User: Here is the target, a glutaredoxin family protein from Enterococcaceae: MSKDSKVIVFSKAGCGQCFGAKMFLKQHNIPFEEIDIEASDENRKNFDQYGFDSLPVIVSPVIEPFSGFRPSNLQEIKEGMIS
And here is the starting antibody Fv: VH: QVQLQQSDAELVKPGASVKISCKASGYTFPFLYIHWVKQKPEQGLEWIGYIVLQTGLTKYNEKFKGKATLTADKSSSTAYMQLNSLTSEDSAVYFCKMGGPLYWGQGTTLTVSS VL: DIVMTQSQKFMSTSLGNRVSVTCKASQNVGDDVAWFQQKPGQSPKTLIYSASKRASGVPDRFTGSGSGTDFTLTINNVQSEDLAEYFCQQSKRLPYTFGGGTKLEIK

Co-folded model of the target and the binder:
């Protein structure tokens, strides 16, 4: 499935940690889909299911979902996605 | 609404095997991490391992390798834990838990009695 | 394996008081610590993740603090429904490990 090959980034406008996470993914050519939690009620609902109270929320096939800009977690995603 | 529903309590004899299920519903996640946790009466919690429901990827606590086997059926959104060669030490409540902070199953009580 | 130690097995307090439950890791776990509440006969419920962040729906009288090896769950204005056992857990390294638990009594 195409979702199995992508990272999901829950974000909103003006989120500095979201920007940091997206820049890491772009710089390392890791494909990701951005979901703006303010763009629709459905996006907000999908974000809420994860139960984190802050942005970004990063979802991947490599490690558990996490919240925030976490360089060591993103490095682990990079290493797991590059195969 | 996200739910994790576990199979019913089991009473089994030593030496047998048992398979406990954890069915996920009400979610839209592309990757669902299902953890398994053991709790003996009046004792703490032990992490057994996890499985990614959609991919079948597993990680185990070394203590439980050979004892527990984690599998998943993506089409039914169900994770399974099989426990082999049961002894009284395996009598416990077993929980499944979704990755992230919110969702726990209701627990499955396993009693191993001769 | 990383050992998570909750040195207080039992604590007793009164309604409205403030209590602190402590947890010490045998090695540095950064902020990869969660706190769980378990009431008798129930599943655990996550209170705190990432050492200090409240899970959705958790009252703000529950706060988490600490990083590295020393972690604290603080319950302000203790309510009768806070009668429970509290566990810490690290998720920095496999295997994930739990503290031994602290039972809170309300007198």
């Amino acid at each position: 499935m195409s979702k199995d090959s992508k990272v999901i980034v829950f974000s909103k406008a003006g989120c500095g940690q979201c920007f940091g996470a997206k820049m890491f993914l772009k710089q390392h050519n890791i494909p990701f889909e951005e979901i703006d939690i303010e763009a629709s009620d459905e996006n907000r609902k999908n974000f809420d299911q994860y139960g984190f109270d802050s942005l970004p929320v990063i979802v991947s096939p490599v490690i558990e979902p996490f919240s925030g800009f976490r360089p060591s977690n993103l490095q682990e995603i990079k290493e797991g996605m590059i195969s | 609404q996200v739910q994790l529903q576990q199979s019913d309590a089991e009473l089994v004899k030593p030496g047998a095997s048992v398979k406990i299920s954890c069915k996920a519903s009400g979610y839209t996640f592309p990757f669902l991490y299902i953890h398994w946790v053991k709790q003996k009466p009046e004792q703490g919690l032990e992490w057994i391992g996890y499985i990614v429901l959609q991919t079948g990827l597993t990680k185990y606590n070394e203590k439980f390798k050979g004892k527990a086997t984690l599998t998943a059926d993506k089409s039914s959104s169900t994770a399974y834990m099989q426990l082999n060669s049961l002894t009284s030490e395996d009598s416990a409540v077993y929980f499944c838990k979704m990755g992230g902070p919110l969702y726990w199953g209701q627990g499955t009580t396993l009693t191993v009695s001769s | 394996d990383i050992v998570m130690t909750q040195s207080q097995k039992f604590m007793s307090t009164s309604l409205g008081n403030r209590v602190s439950v402590t947890c010490k890791a045998s090695q540095n776990v950064g902020d990869d610590v969660a706190w769980f509440q378990q009431k008798p006969g129930q599943s655990p419920k996550t209170l705190i993740y990432s050492a200090s962040k409240r899970a959705s729906g958790v009252p703000d009288r529950f706060t988490g603090s600490g990083s590295g090896t020393d972690f604290t769950l603080t319950i302000n204005n203790v309510q009768s429904e806070d009668l429970a056992e509290y566990f810490c857990q690290q998720s920095k390294r496999l295997p994930y490990t739990f503290g031994g638990g602290t039972k809170l009594e309300i007198k």
Where do they meet?

Advisor: Mainly along target residues Gln49 to Asp53 and the Ser60 to Pro65 loop, with salt bridges from LC Asp31 and LC Asp32 to target Arg70. HC and LC mark the antibody's heavy and light chains, and unprefixed residues are the target's. Numbering is sequential along each chain. All structures and binding outcomes here are computational estimates, not measurements.

User: What happens with HC Tyr33Trp in CDR-H1 plus HC Pro101Ala in CDR-H3?

Advisor: The mutant is predicted to be level with the parent, meaning the best design so far, so neither mutation is kept. Tryptophan still lies against target Ile63, Glu64 and Pro65 and adds Pro61, but lacks tyrosine's hydrogen bonds to the loop backbone. Alanine gives up proline's contacts with Gly51 and Phe52. These changes may be minor or may offset each other.

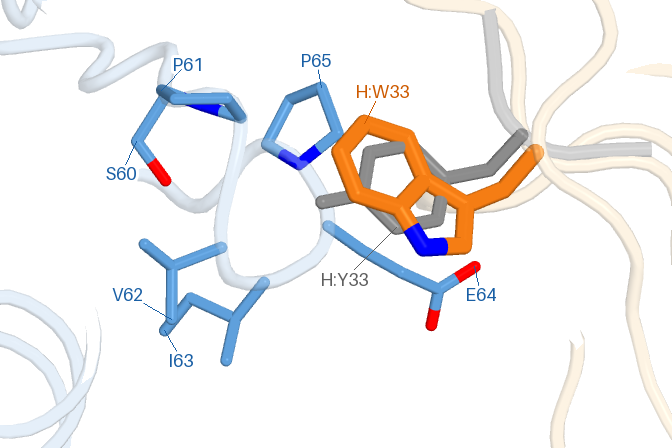
HC Tyr33Trp beside target Ser60 to Pro65, with the old side chain gray, the new one orange and target residues blue. These views use one predicted model apiece and draw its polar contacts as dashes; the text follows the consensus of the predictions, so the two can differ.

User: And HC Leu57Lys, in CDR-H2?

Advisor: It comes out ahead in the prediction and becomes the parent. Leucine only grazes target Pro61, whereas lysine hydrogen-bonds to the Val62 backbone. A longer side chain ending in a donor probably suits this exposed backbone better.

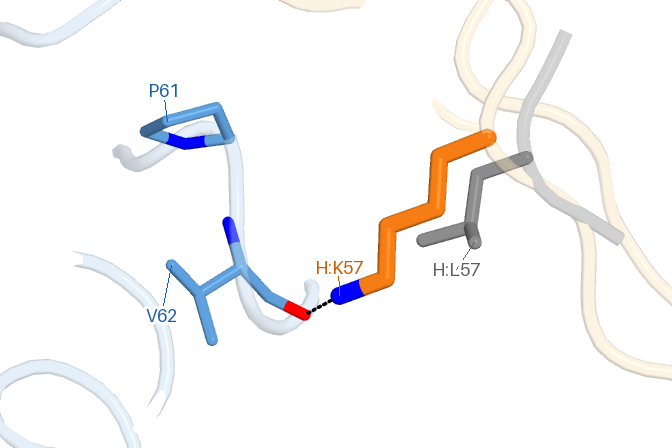
HC Leu57Lys near target Pro61 and Val62.

User: What does HC Tyr33Asp do?

Advisor: It is predicted to destabilize the complex severely and is dropped. The parent's tyrosine hydrogen-bonds to the target backbone from Ser60 to Ile63 and rests against Ile63 to Pro65. The mutant cannot be placed reliably, so its contacts are unknown. Plausibly, a short acid both fails to cover the loop and repels Glu64.

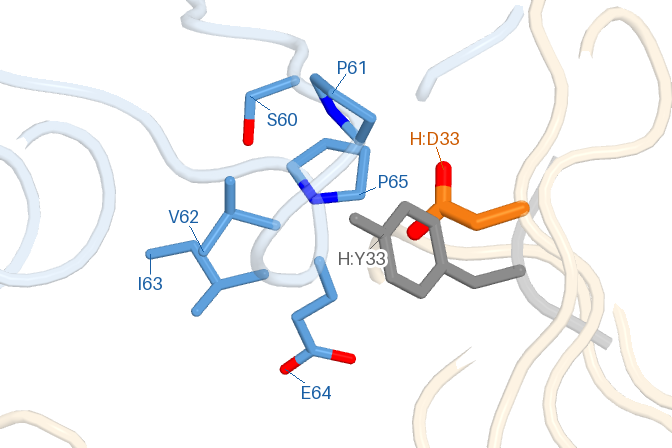
HC Tyr33Asp with target Ser60 to Pro65.

User: How about HC Thr28Ser, in CDR-H1?

Advisor: The prediction is essentially unchanged, and the parent stays. Either hydroxyl hydrogen-bonds to Asn46 in the target helix, so threonine's methyl group appears to add little.

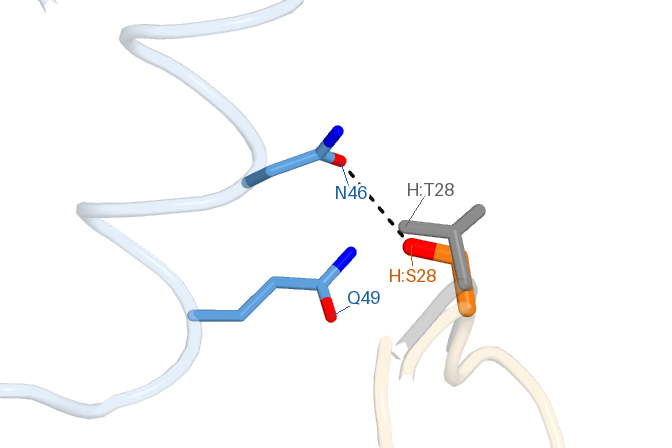
HC Thr28Ser near target Asn46 and Gln49.

User: And HC Pro30Tyr, in the same loop?

Advisor: This mutation is predicted to stabilize the complex and is carried forward. Proline touches only target Ile8. Tyrosine reaches Ile8, Phe10 and Ile35, and its backbone hydrogen-bonds to Tyr50. Fuller coverage of this hydrophobic patch, along with the new bond, seems to outweigh losing the bond between HC Thr28 and Asn46.

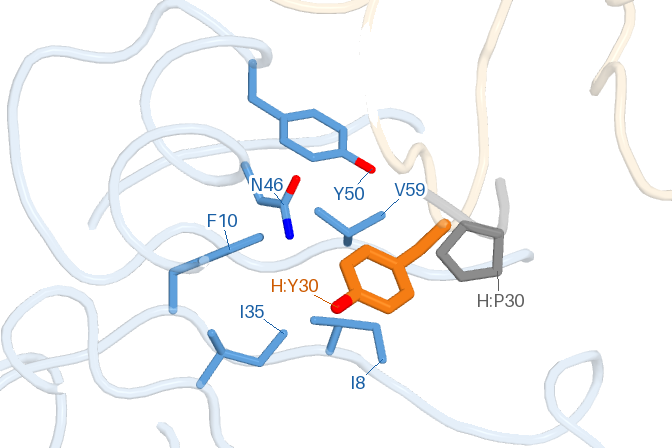
HC Pro30Tyr among target Ile8, Phe10, Ile35 and Tyr50.

User: How does HC Tyr33Met fare?

Advisor: It falls behind in the prediction, so tyrosine stays. Methionine still contacts target Ile63 and Glu64 but loses Pro65 and the bonds to the loop backbone. Elsewhere, HC Tyr50 gains a hydrogen bond to Val62 and HC Gly100 one to Glu64, while LC Tyr96 loses its own to Glu64. A flexible hydrophobic chain is apparently a poor substitute for a flat ring.

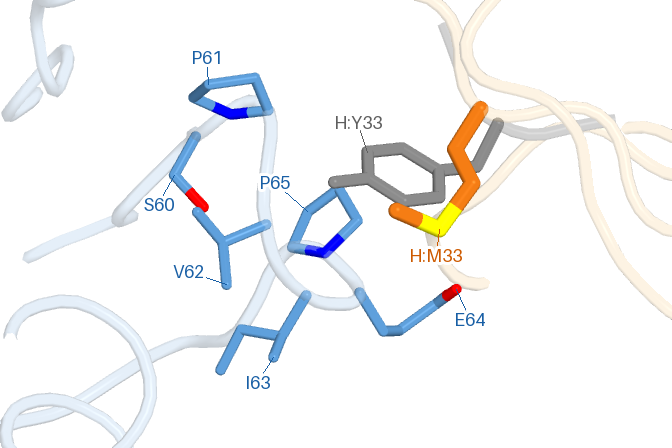
HC Tyr33Met alongside target Ser60 to Pro65.

User: What about HC His35Tyr in CDR-H1 with LC Tyr49Trp in the framework?

Advisor: Together they are predicted to destabilize the complex, and both are discarded. HC His35 hydrogen-bonds to target Glu64, which tyrosine merely touches. LC Trp49 stays against Phe52 but lacks the old hydroxyl's bond to the Asp53 backbone. Each larger ring sacrifices a polar contact, and either could be responsible.

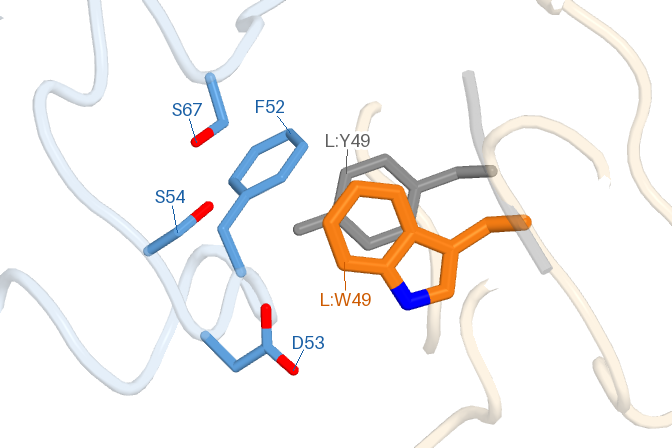
LC Tyr49Trp near target Phe52, Asp53 and Ser54.

User: And HC Tyr27Gln in CDR-H1 with HC Leu102Gly in CDR-H3?

Advisor: The pair comes out ahead in the prediction, giving a new parent. Glutamine preserves the packing and backbone hydrogen bond with target Gln49 and also reaches Lys45. Glycine gives up leucine's contact with Gly51 and only brushes Tyr50, while LC Ser56 gains a backbone-to-backbone bond with Gly51. Removing leucine may let the light chain approach, but neither mutation can be credited alone.

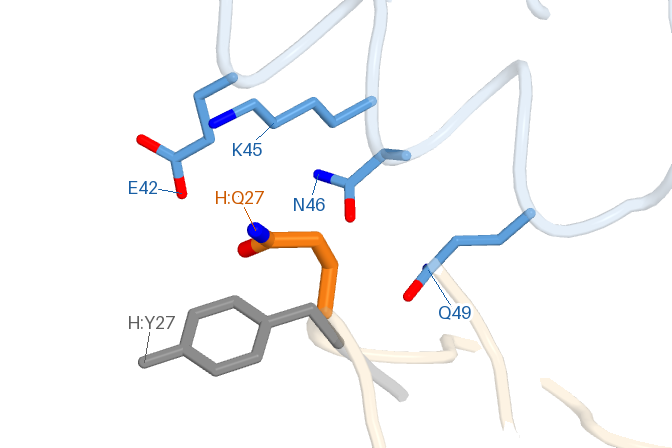
HC Tyr27Gln beside target Lys45 and Gln49.

User: What does LC Ser56Asn do in CDR-L2?

Advisor: It ties with the parent in the prediction and is not adopted. Both residues touch target Gly51 and bond to it through the backbone, which probably explains why the swap matters little.

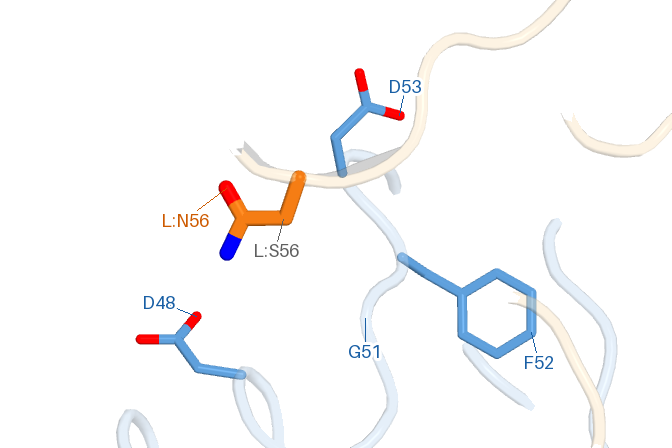
LC Ser56Asn near target Gly51, Phe52 and Asp53.

User: And HC Pro101Arg?

Advisor: The prediction puts it behind, so proline remains. Arginine retains the packing against target Gly51 and Phe52 and adds a hydrogen bond to the Gly51 backbone. However, the bonds from HC Lys57 to Vael62 and from LC Ser56 to Gly51 disappear. Accommodating arginine may shift the wider interface.

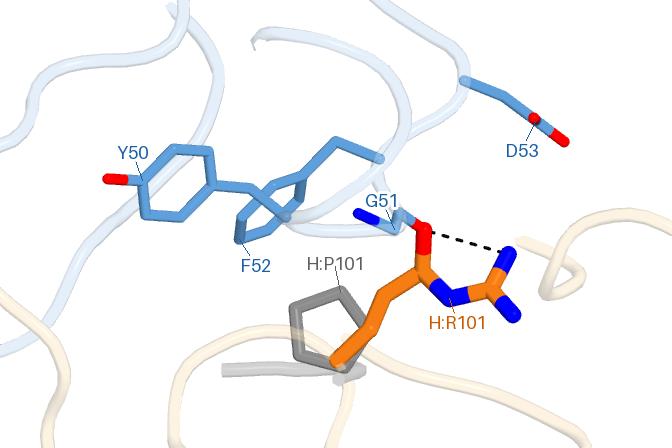
HC Pro101Arg with target Tyr50 to Asp53.

User: How about HC Tyr33Phe, together with LC Lys53Asn in CDR-L2?

Advisor: Predicted binding is about the same, and the parent stands. Phenylalanine lies against target Ile63 and Glu64, without the backbone bonds or the Pro65 contact. LC Lys53 only skims Ser54 and Ser67, and asparagine makes no consistent contact. Alongside the tryptophan and methionine results, this suggests the ring matters more than its hydroxyl, though both aromatic swaps come with a second mutation.

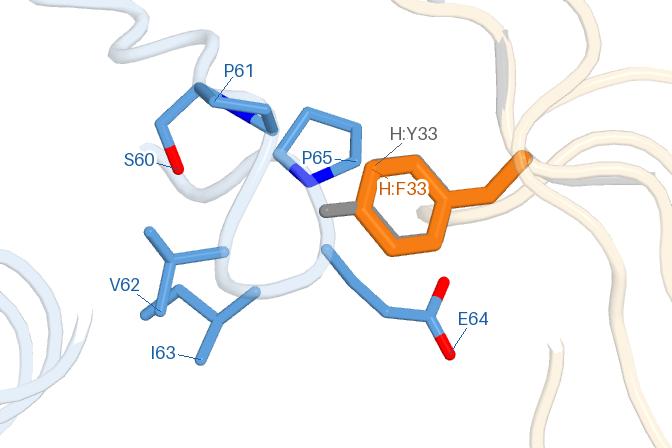
HC Tyr33Phe beside target Ser60 to Pro65.

User: What happens with HC Phe31Glu and HC Tyr33Arg, both in CDR-H1?

Advisor: This mutant comes out far behind in the prediction and is rejected. Glutamate keeps phenylalanine's contacts with target Ser60 and Pro61 but loses Asp4 and Val59. Arginine forms a salt bridge with Glu64, yet of tyrosine's backbone partners it retains only Val62. HC Lys57 and LC Tyr96 also lose their hydrogen bonds. The salt bridge and new contacts at Asn46 and Tyr50 seemingly cannot make up for removing both rings.

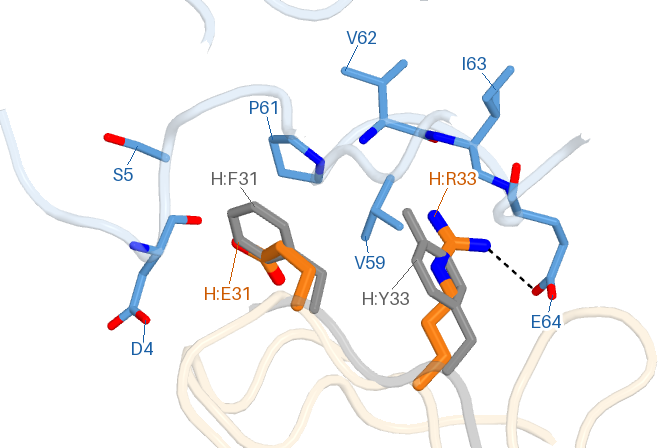
HC Phe31Glu and HC Tyr33Arg among target Asp4, Val59 and Pro61 to Glu64.

User: And HC Lys57Glu with LC Ser50Trp, the latter in CDR-L2?

Advisor: A large destabilization is predicted, so neither is kept. Glutamate cannot donate lysine's hydrogen bond to target Val62 and has no stable contact. Tryptophan covers Phe66, Ser67 and Arg70, where serine hardly reaches Arg70. Meanwhile LC Tyr49 loses its bond to Asp53, and packing is lost at Gln49 and Glu64. The charge reversal, the added bulk or both could be the cause.

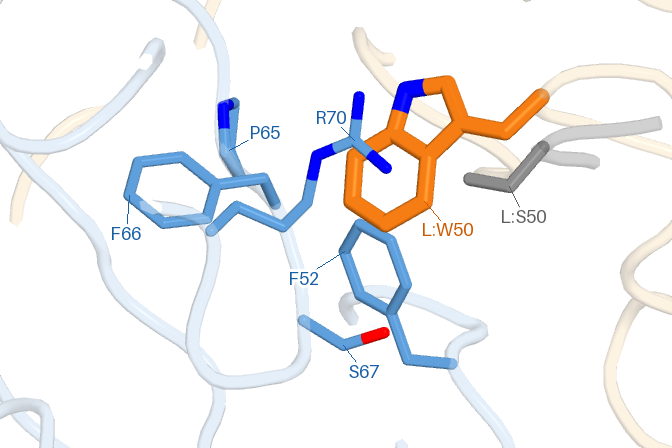
LC Ser50Trp near target Phe66, Ser67 and Arg70.

User: What about HC Phe31Pro, plus HC Gly100Glu in CDR-H3?

Advisor: They land far behind the parent in the prediction and are dropped. Proline holds target Val59 to Pro61 and gains a backbone bond to Tyr50, but loses Asp4. Glutamate forfeits glycine's backbone bond to Glu64 and puts a like charge near it. Neighboring contacts rearrange too, with HC Phe29 leaving Gln49. Repulsion and the missing ring are both plausible explanations.

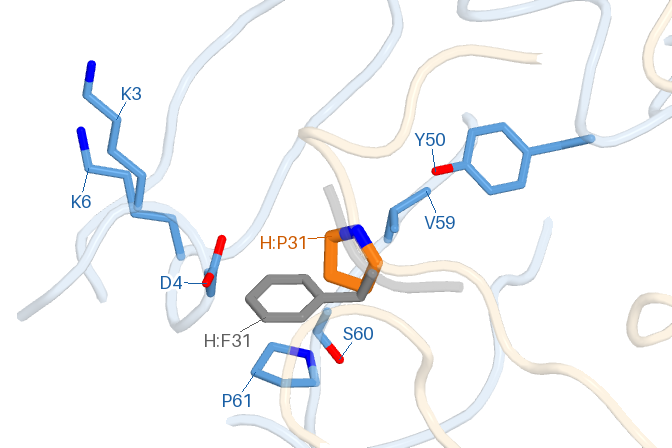
HC Phe31Pro with target Asp4, Tyr50 and Val59 to Pro61.

User: How does LC Tyr96Trp fare, in CDR-L3?

Advisor: It is neutral in the prediction, leaving the parent in place. Tryptophan still presses against target Glu64, without tyrosine's hydrogen bond.

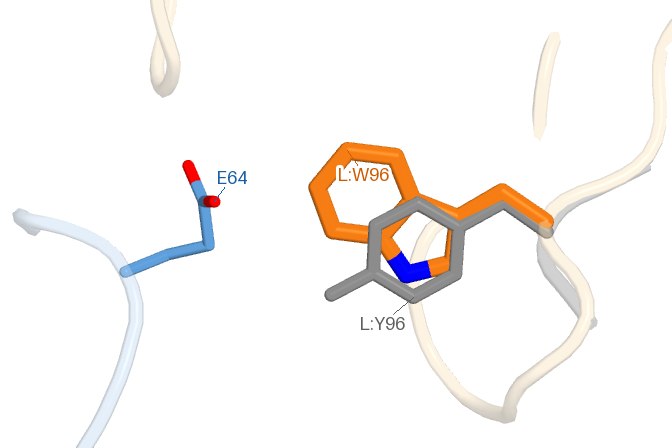
LC Tyr96Trp beside target Glu64.

User: And LC Tyr96Phe?

Advisor: Again the prediction is level, and tyrosine stays. Phenylalanine lacks the hydroxyl and scarcely meets target Glu64. That bond looks dispensable, perhaps because HC His35 and HC Gly100 also engage Glu64.

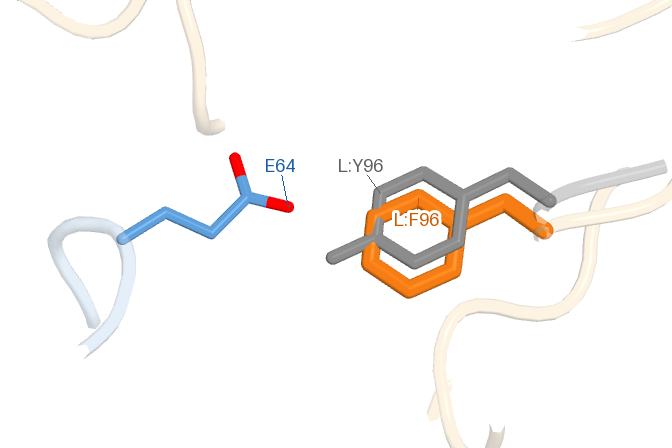
LC Tyr96Phe beside target Glu64.

User: Which design is best overall?

Advisor: The one combining HC Tyr27Gln, HC Pro30Tyr, HC Leu57Lys and HC Leu102Gly. It comes out far ahead of the start in the prediction, with a confidently modelled interface.
Its sequence is: VH: QVQLQQSDAELVKPGASVKISCKASGQTFYFLYIHWVKQKPEQGLEWIGYIVLQTGKTKYNEKFKGKATLTADKSSSTAYMQLNSLTSEDSAVYFCKMGGPGYWGQGTTLTVSS VL: DIVMTQSQKFMSTSLGNRVSVTCKASQNVGDDVAWFQQKPGQSPKTLIYSASKRASGVPDRFTGSGSGTDFTLTINNVQSEDLAEYFCQQSKRLPYTFGGGTKLEIK

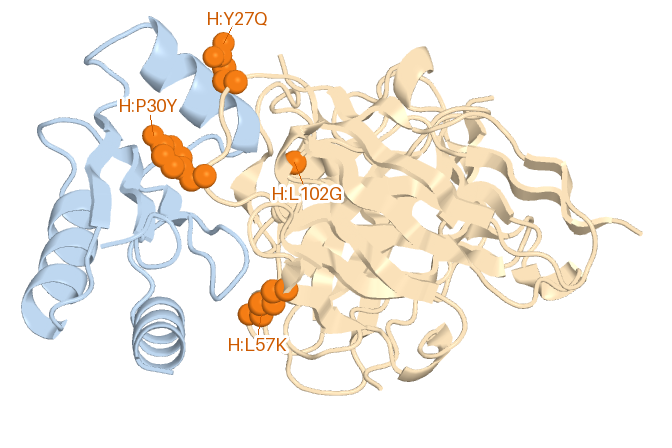
The final complex, with the target pale blue, the binder pale orange and side chains that differ from the start as orange spheres.

User: So what does this target want from a binder?

Advisor: The predictions favor an aromatic CDR-H1: HC Tyr30 on target Ile8 and Ile35, a ring at HC 33 against Ile63 and Glu64, and probably HC Phe31 over Val59 to Pro61. They also favor a long donor, HC Lys57, reaching the Val62 backbone. Compact CDR-H3 residues seem to fit best: HC Gly100, HC Pro101 and, paired with HC Gln27, HC Gly102. HC His35 and LC Tyr49 supply hydrogen bonds that look worth preserving, while the salt bridges to Arg70 persist but are untested.

The predictions disfavor nonaromatic residues at HC 33 and arginine at HC 101. Paired mutations also caution against acids at HC 31, 57 or 100, proline at HC 31, and larger side chains at HC 35, LC 49 or LC 50.